Mutational analysis of a minibinder against a DUF7718 protein

The target was a DUF7718 domain-containing protein from Halobacteria, with the sequence: MTGAGDDVQYFDWVEYPHARVRVEIDKSEGRVTRFVVQLERLVNNEWSEVVRFDHEPKNPNGHDITEEGLHMDVYRESKKARVKDDFPPVPLSDAPRYCITYIRKNADQLLRRFEQWHDLNDPTTR

The 71-residue minibinder that served as the initial template had the sequence: SEREVKALIRRIFRLADEGQRAGASPEELRRLVAPPLRELAALGVDASVVVIPQPNGRLQLYLIRRRRERR

Predicted structure:
């Protein structure tokens, strides 16, 4: 059929206007070949990583979930502080949706912990 | 360069957020992001945007980048 894959990028609000999820999905021949699903929080007018899921087998610093399973990198002070890796097996085709759902389900905990680590005002004090 | 491409994509999403907050329609959003899309095209990047109205009244913008297989 069509052999070309379309790569897609978008943001979706998790907690407007300070928290969003960035989604990138690359496809080839109808199959997911790469993805990034990353929760971001606005800090001093810049978007900072909160947690990141990725499948980037061609990136030396990225994950390959077909070998390793899902990994959630947790960021503190703009650096990977730890990795959560106790996720169930998830097929690559379903992984972006799984990661987005996980972030939305756990957003409050992830954001409040991030804000506490960075001594940020909660959204109500702007 | 890929750095330039990433910067243009960030500008597209920034313009879209600003336009939506100002009450832009889908057509107005497409006009707002047209200049950086033309700059992407000048860099050889085949990209387009899709604007989909959401049930909550907001507009969802997707950037589609079509990858060339052998050409």
């Amino acid at each position: 059929m069509t052999g070309a894959g379309d790569d897609v990028q978008y943001f979706d609000w998790v907690e407007y206007p300070h928290a969003r999820v960035r989604v990138e999905i690359d496809k080839s021949e109808g199959r997911v070949t790469r993805f990034v699903v990353q929760l971001e929080r606005l800090v001093n007018n810049e978007w900072s990583e909160v947690v990141r899921f990725d499948h980037e087998p061609k990136n030396p610093n990225g994950h390959d979930i077909t070998e390793e399973g899902l990994h959630m990198d947790v960021y503190r002070e703009s650096k990977k502080a730890r990795v959560k890796d106790d996720f169930p097996p998830v097929p690559l085709s379903d992984a972006p949706r799984y990661c987005i759902t996980y972030i939305r389900k756990n957003a409050d905990q992830l954001l409040r912990r991030f804000e506490q680590w960075h001594d940020l005002n909660d959204p109500t004090t702007r | 360069s890929e750095r330039e491409v990433k910067a243009l994509i960030r500008r597209i999403f920034r313009l879209a957020d600003e336009g939506q907050r100002a009450g832009a329609s889908p057509e107005e959003l497409r006009r707002l992001v047209a200049p950086p899309l033309r700059e992407l095209a000048a860099l050889g990047v085949d990209a387009s945007v899709v604007v989909i109205p959401q049930p909550n009244g907001r507009l969802q913008l997707y950037l589609i980048r079509r990858r060339r297989e052998r050409r």

All structures and binding outcomes described here were predicted computationally, and none was measured.

The first mutant, R65L/R66E, showed a steep fall in predicted affinity. Both positions lay in the binder's second strand, where Arg65 had paired its backbone with that of target Asp7 and Arg66 had formed a salt bridge with target Asp6. The mutant could not be placed reliably on the target. Removing positive charge and adding a carboxylate beside these aspartates may have been responsible, although the two mutations were not separated.

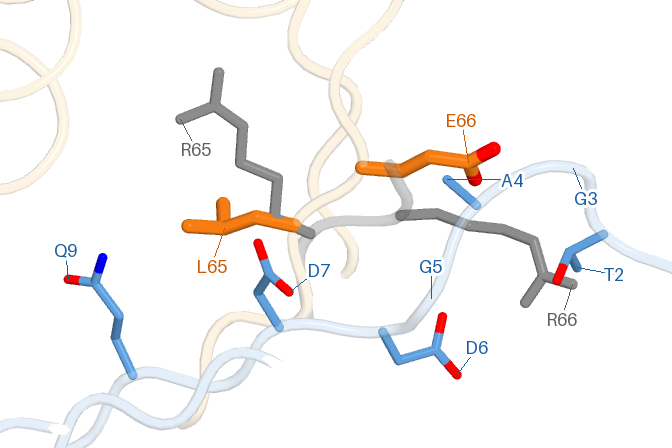
R65L/R66E beside target Asp6, Asp7 and their neighbors, with old side chains in gray, new ones in orange and target residues in blue. Each close-up shows one of several predicted models, with close polar atoms joined by dashes; the discussion ignores those that don't recur across predictions.

F13P/E69Q was predicted to destabilize the complex severely, leaving no credible binding mode. In the template, Phe13 of the first helix rested against target Gln9, Tyr10 and Phe11, while the loop residue Glu69 touched target Ala4. Proline would remove the aromatic surface and could distort the helix, a plausible but unisolated cause.

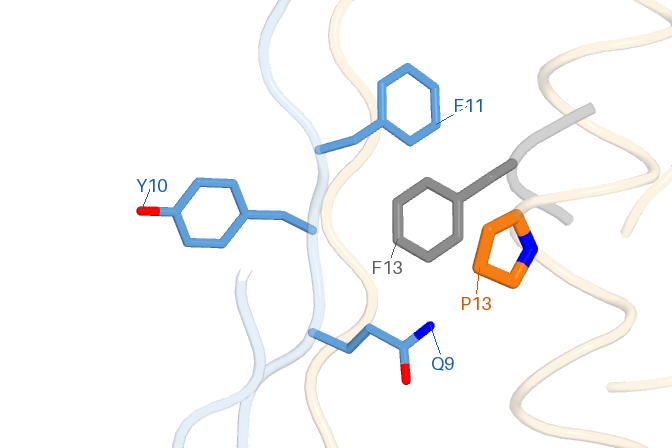
F13P with target Gln9, Tyr10 and Phe11.

With L63K/E69A, predicted affinity decreased sharply and the binder's placement became uncertain. Binder Leu63 had joined the second strand to target Gln9 through backbone hydrogen bonding. Lysine retains those backbone groups, so any harm at this position presumably arose from its charged side chain. The accompanying mutation also shortened the residue that had touched target Ala4.

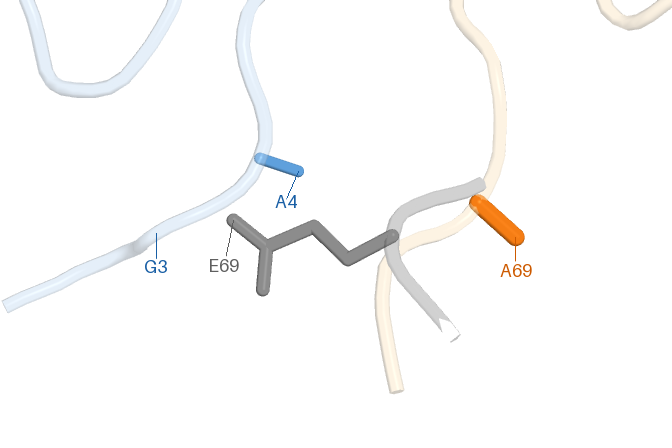
E69A, overlaid on the template's pose, near target Gly3 and Ala4.

For F13L/I64M, predicted affinity fell far below that of the template, and no dependable complex emerged. Leucine offered less surface than phenylalanine to target residues Gln9 to Phe11, while methionine replaced a strand-favoring isoleucine that had lain against target Asp6. Keeping both positions hydrophobic was evidently insufficient.

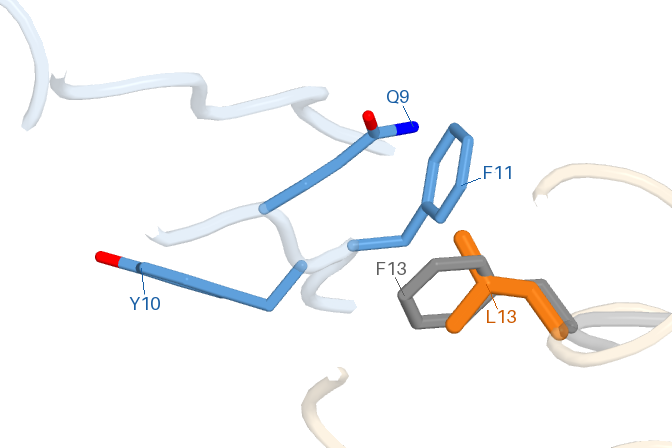
F13L, overlaid on the template's pose, with target Gln9, Tyr10 and Phe11.

F13M/R67P lowered predicted affinity. Binder Met13 retained the partners of the phenylalanine, but Pro67 merely touched target Gly5, whereas Arg67 had bonded to its backbone and formed a salt bridge with target Asp7. Proline lacks both a charge and an amide hydrogen, which may have loosened the end of the strand. The binder also shifted: its Asp17 engaged target Arg20 and Trp47, and its Arg21 reached target Asn45, while its Gln60 and Arg66 lost their bonds to target Phe11 and Asp6, respectively.

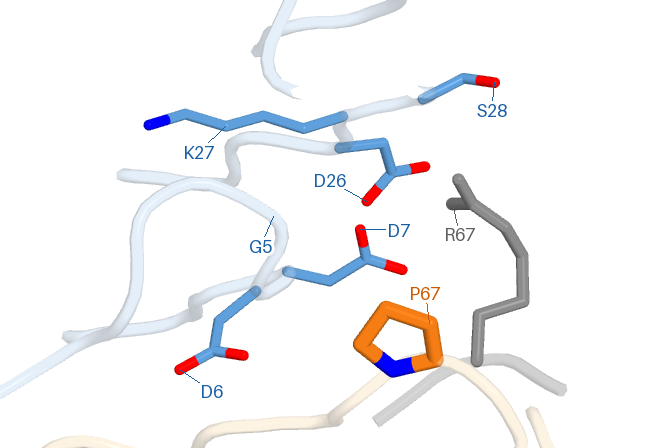
R67P with target Gly5 to Asp7 and Asp26 to Ser28.

The single mutation Q60L left predicted affinity essentially unchanged. This second-strand residue exchanged a hydrogen bond to the backbone of target Phe11 for packing against target Asp12, suggesting that the bond was dispensable or its loss compensated. The starting design remained the template.

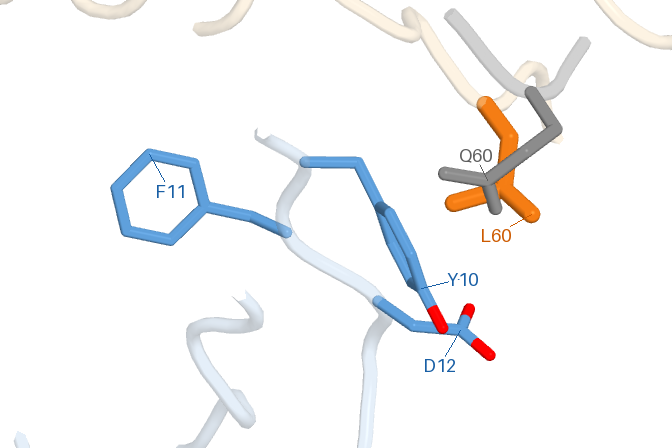
Q60L with target Tyr10, Phe11 and Asp12.

L63F increased predicted affinity, and this mutant became the template. Backbone pairing with target Gln9 persisted, while the salt bridge between binder Arg66 and target Asp6 disappeared, so the contacts did not explain the gain. The larger aromatic side chain may have supported the strand in its pairing conformation.

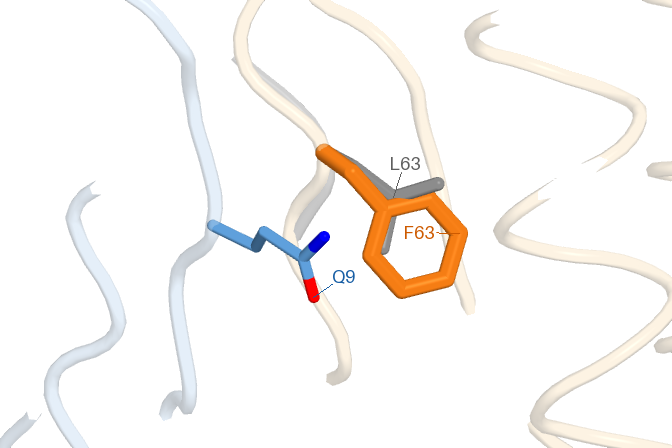
L63F beside target Gln9.

D17E/R70A made no appreciable difference to predicted affinity and was not retained. In the binder's first helix, Asp17 had only grazed target Trp13, whereas the longer glutamate formed a salt bridge with target Arg20. Loop position 70 had no persistent partner in either form. Binder Glu69, however, came close to target Glu29, and their repulsion may have offset the new bridge.

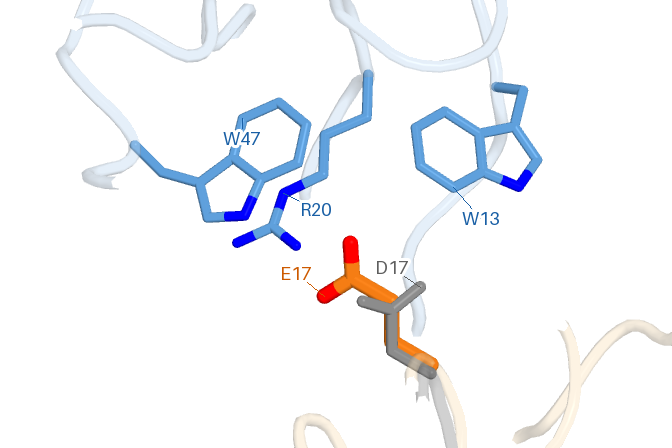
D17E with target Trp13, Arg20 and Trp47.

R21Y/F63K was predicted to destabilize the complex greatly, and no reliable arrangement was found. The binder's helical Arg21 had made only glancing contact with target Tyr16 and Pro17, whereas Phe63 belonged to the paired strand. Lysine at position 63 had now accompanied a large loss alongside two different mutations, making it the likelier cause.

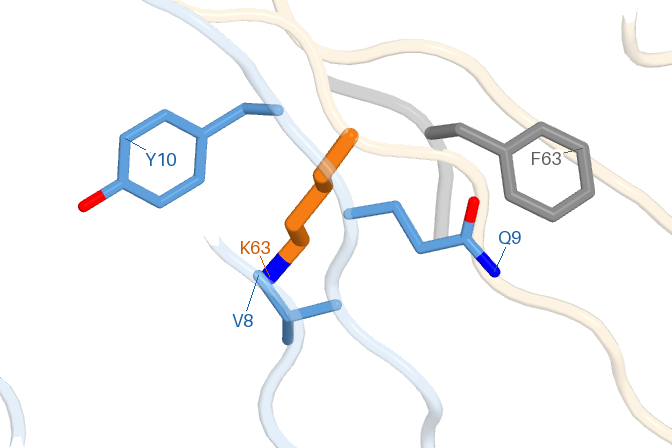
F63K with target Val8, Gln9 and Tyr10.

Predicted affinity fell steeply for F63R/R66Q, which also lacked a well-defined binding mode. Binder Arg66 had only brushed target Thr2, Gly5 and Asp6 in this template and seemed to have little to lose. As with lysine, the result suggested that a positive side chain was poorly suited to the position opposite target Gln9.

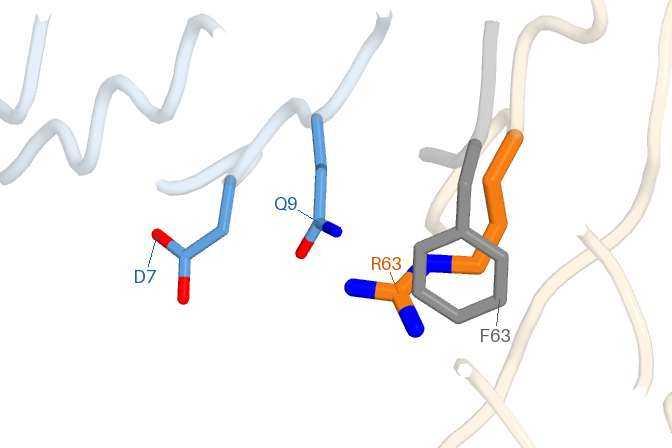
F63R, overlaid on the template's pose, with target Asp7 and Gln9.

In the F63L/R65M mutant, predicted affinity decreased. Both residues kept their backbone pairing, and Met65 additionally lay against target Asp7 and Gln9. Binder Arg66 recovered its salt bridge with target Asp6, but binder Arg67 lost its backbone bond to target Gly5. Reversal of the favorable L63F mutation could have accounted for the decline, leaving the effect of methionine unresolved.

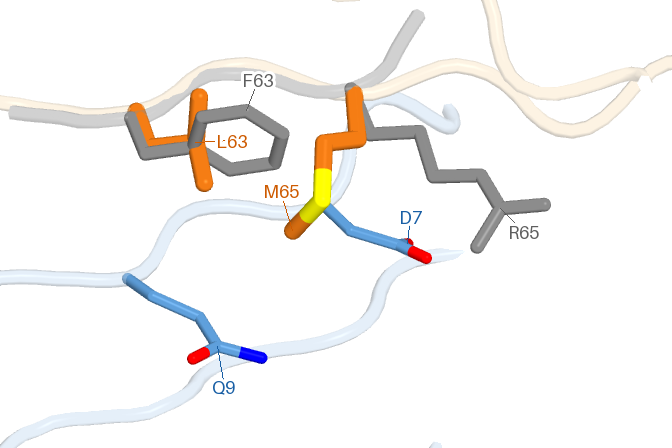
F63L/R65M with target Asp7 and Gln9.

E69P left predicted affinity about level, and the template was kept. The binder's Glu69 had no lasting target contact at this stage, and proline only skimmed target Thr2, consistent with a peripheral role for this loop position.

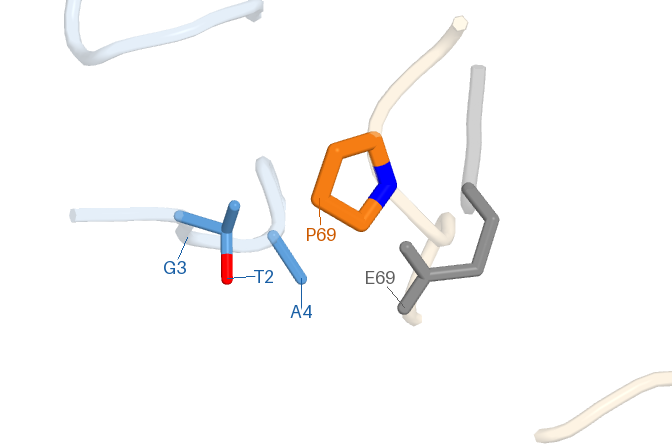
E69P near target Thr2, Gly3 and Ala4.

F63S/R67L produced a large decrease in predicted affinity, with no trustworthy placement of the binder. In the template, these strand residues had paired with the backbones of target Gln9 and Gly5, respectively. Serine removed hydrophobic bulk at position 63, and leucine removed a positive charge near the acidic target strand. Either could have contributed.

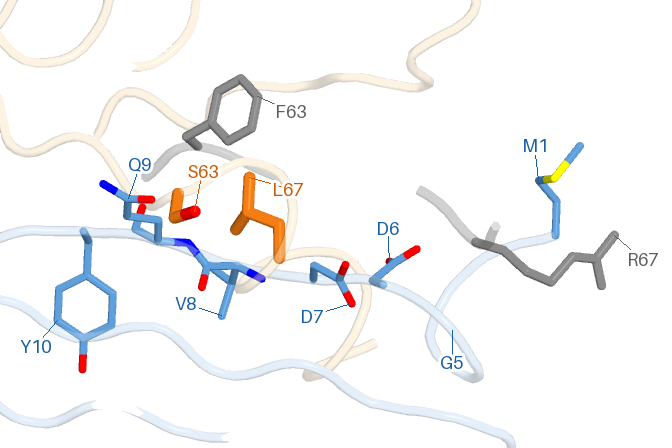
F63S/R67L, overlaid on the template's pose, with target Met1 and Gly5 to Tyr10.

D17E/Y62F was predicted to stabilize the complex, and both mutations entered the template. Binder Glu17 made only light contact with target Trp13, Arg20 and Trp47, and Phe62 in the second strand lay against target Tyr10 as the tyrosine had. These contacts offered no clear explanation. The neutral result of D17E/R70A hinted that removing the tyrosine hydroxyl mattered, but Y62F was not tested alone.

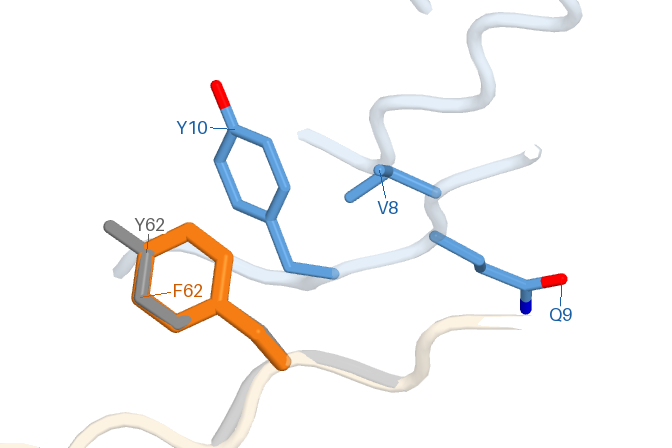
Y62F with target Val8, Gln9 and Tyr10.

With F62I/E69D, predicted affinity held roughly steady, and neither mutation was adopted. Binder Ile62 maintained the contact with target Tyr10, and neighboring Phe63 gained packing against target Gln9. Binder Asp69 lost the packing with target Met1 and the hydrogen bond to the Thr2 backbone that Glu69 had made in this template. Position 62 thus appeared to accept a branched aliphatic side chain in place of a ring.

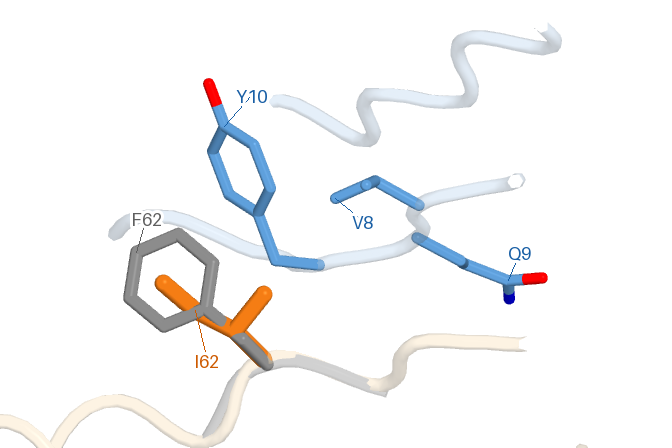
F62I with target Val8, Gln9 and Tyr10.

R65H alone caused predicted affinity to fall sharply, and no convincing complex was obtained. The template's Arg65 had paired with target Asp7 through its backbone, yet this result showed that the side chain also mattered. Histidine is shorter and mostly uncharged, and may have complemented the acidic target strand poorly. Since neutral methionine had preserved the pairing, length and flexibility probably counted as well.

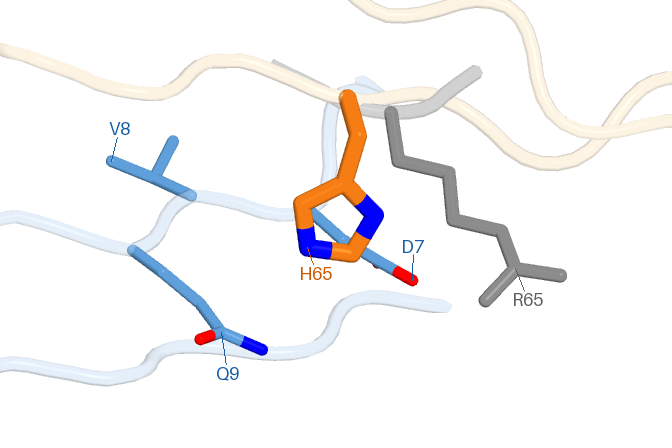
R65H with target Asp7, Val8 and Gln9.

E69P, now introduced into the template carrying D17E/Y62F, had little effect on predicted affinity and was set aside. Proline gave up the glutamate's contacts with target Met1 and Thr2, implying that these interactions with the target's amino terminus contributed little.

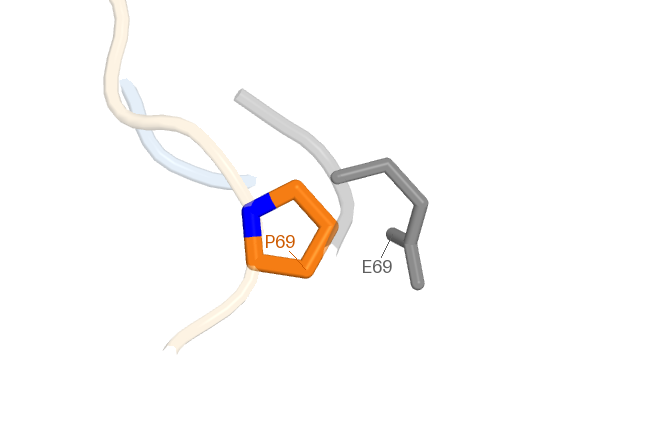
E69P, with the template overlaid on the mutant's pose and no target residue near enough to be drawn.

For P53E/R58L, predicted affinity rose, and both mutations were retained. Position 53, in the binder's first strand, had no stable target contact before or after. In the second strand, Arg58 had contacted target Tyr16, whereas Leu58 nestled against both Trp13 and Tyr16. Binder Glu17 also gained packing and hydrogen bonding with target Trp47, and binder Gln20 settled against target Tyr16. Leucine plausibly suited this aromatic patch better than arginine, although an indirect contribution from Glu53 could not be excluded.

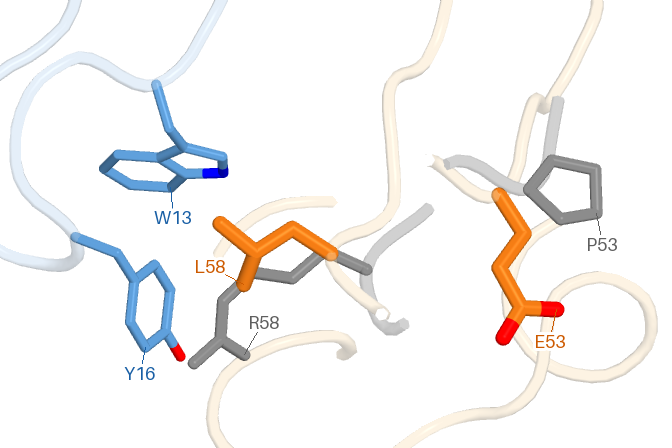
P53E/R58L with target Trp13 and Tyr16.

This mutant was the best design overall, carrying D17E/P53E/R58L/Y62F/L63F, and its predicted affinity was far higher than that of the starting design. Its interface was modelled with confidence, and its sequence was: SEREVKALIRRIFRLAEEGQRAGASPEELRRLVAPPLRELAALGVDASVVVIEQPNGLLQLFFIRRRRERR

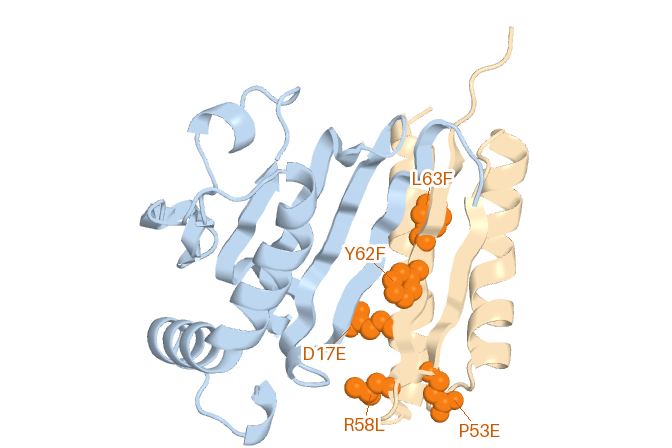
The final complex, with the target in pale blue, the binder in pale orange and side chains that differ from the start as orange spheres.

Taken together, the predictions favored a binder that paired a strand with the target's amino-terminal strand, joining the backbones of binder residues 63, 65 and 67 to target Gln9, Asp7 and Gly5. Side chains mattered along this strand even where the bonds came from the backbone. Position 63 favored a large hydrophobic residue, with phenylalanine preferred to leucine, and position 62 accepted phenylalanine or isoleucine against target Tyr10. Arginine was the best-supported choice at positions 65 and 67, the latter forming a salt bridge with target Asp7, while binder Ile64 lay against target Asp6.

Beyond the paired segment, the favored design placed Phe13 over target Gln9 to Phe11, Leu58 against target Trp13 and Tyr16, and Glu17 where it could form a salt bridge with target Arg20 and a hydrogen bond with target Trp47, although none of these choices was tested in isolation. The hydrogen bond from binder Gln60 to target Phe11, the salt bridge from binder Arg66 and the contacts of binder Glu69 appeared expendable. The predictions argued most directly against histidine at binder position 65. On the weaker evidence of double mutants, they also disfavored positively charged or small polar residues at position 63, replacement of Phe13 or Arg67, proline within the contacting helix or strand, and added negative charge facing target Asp6 and Asp7.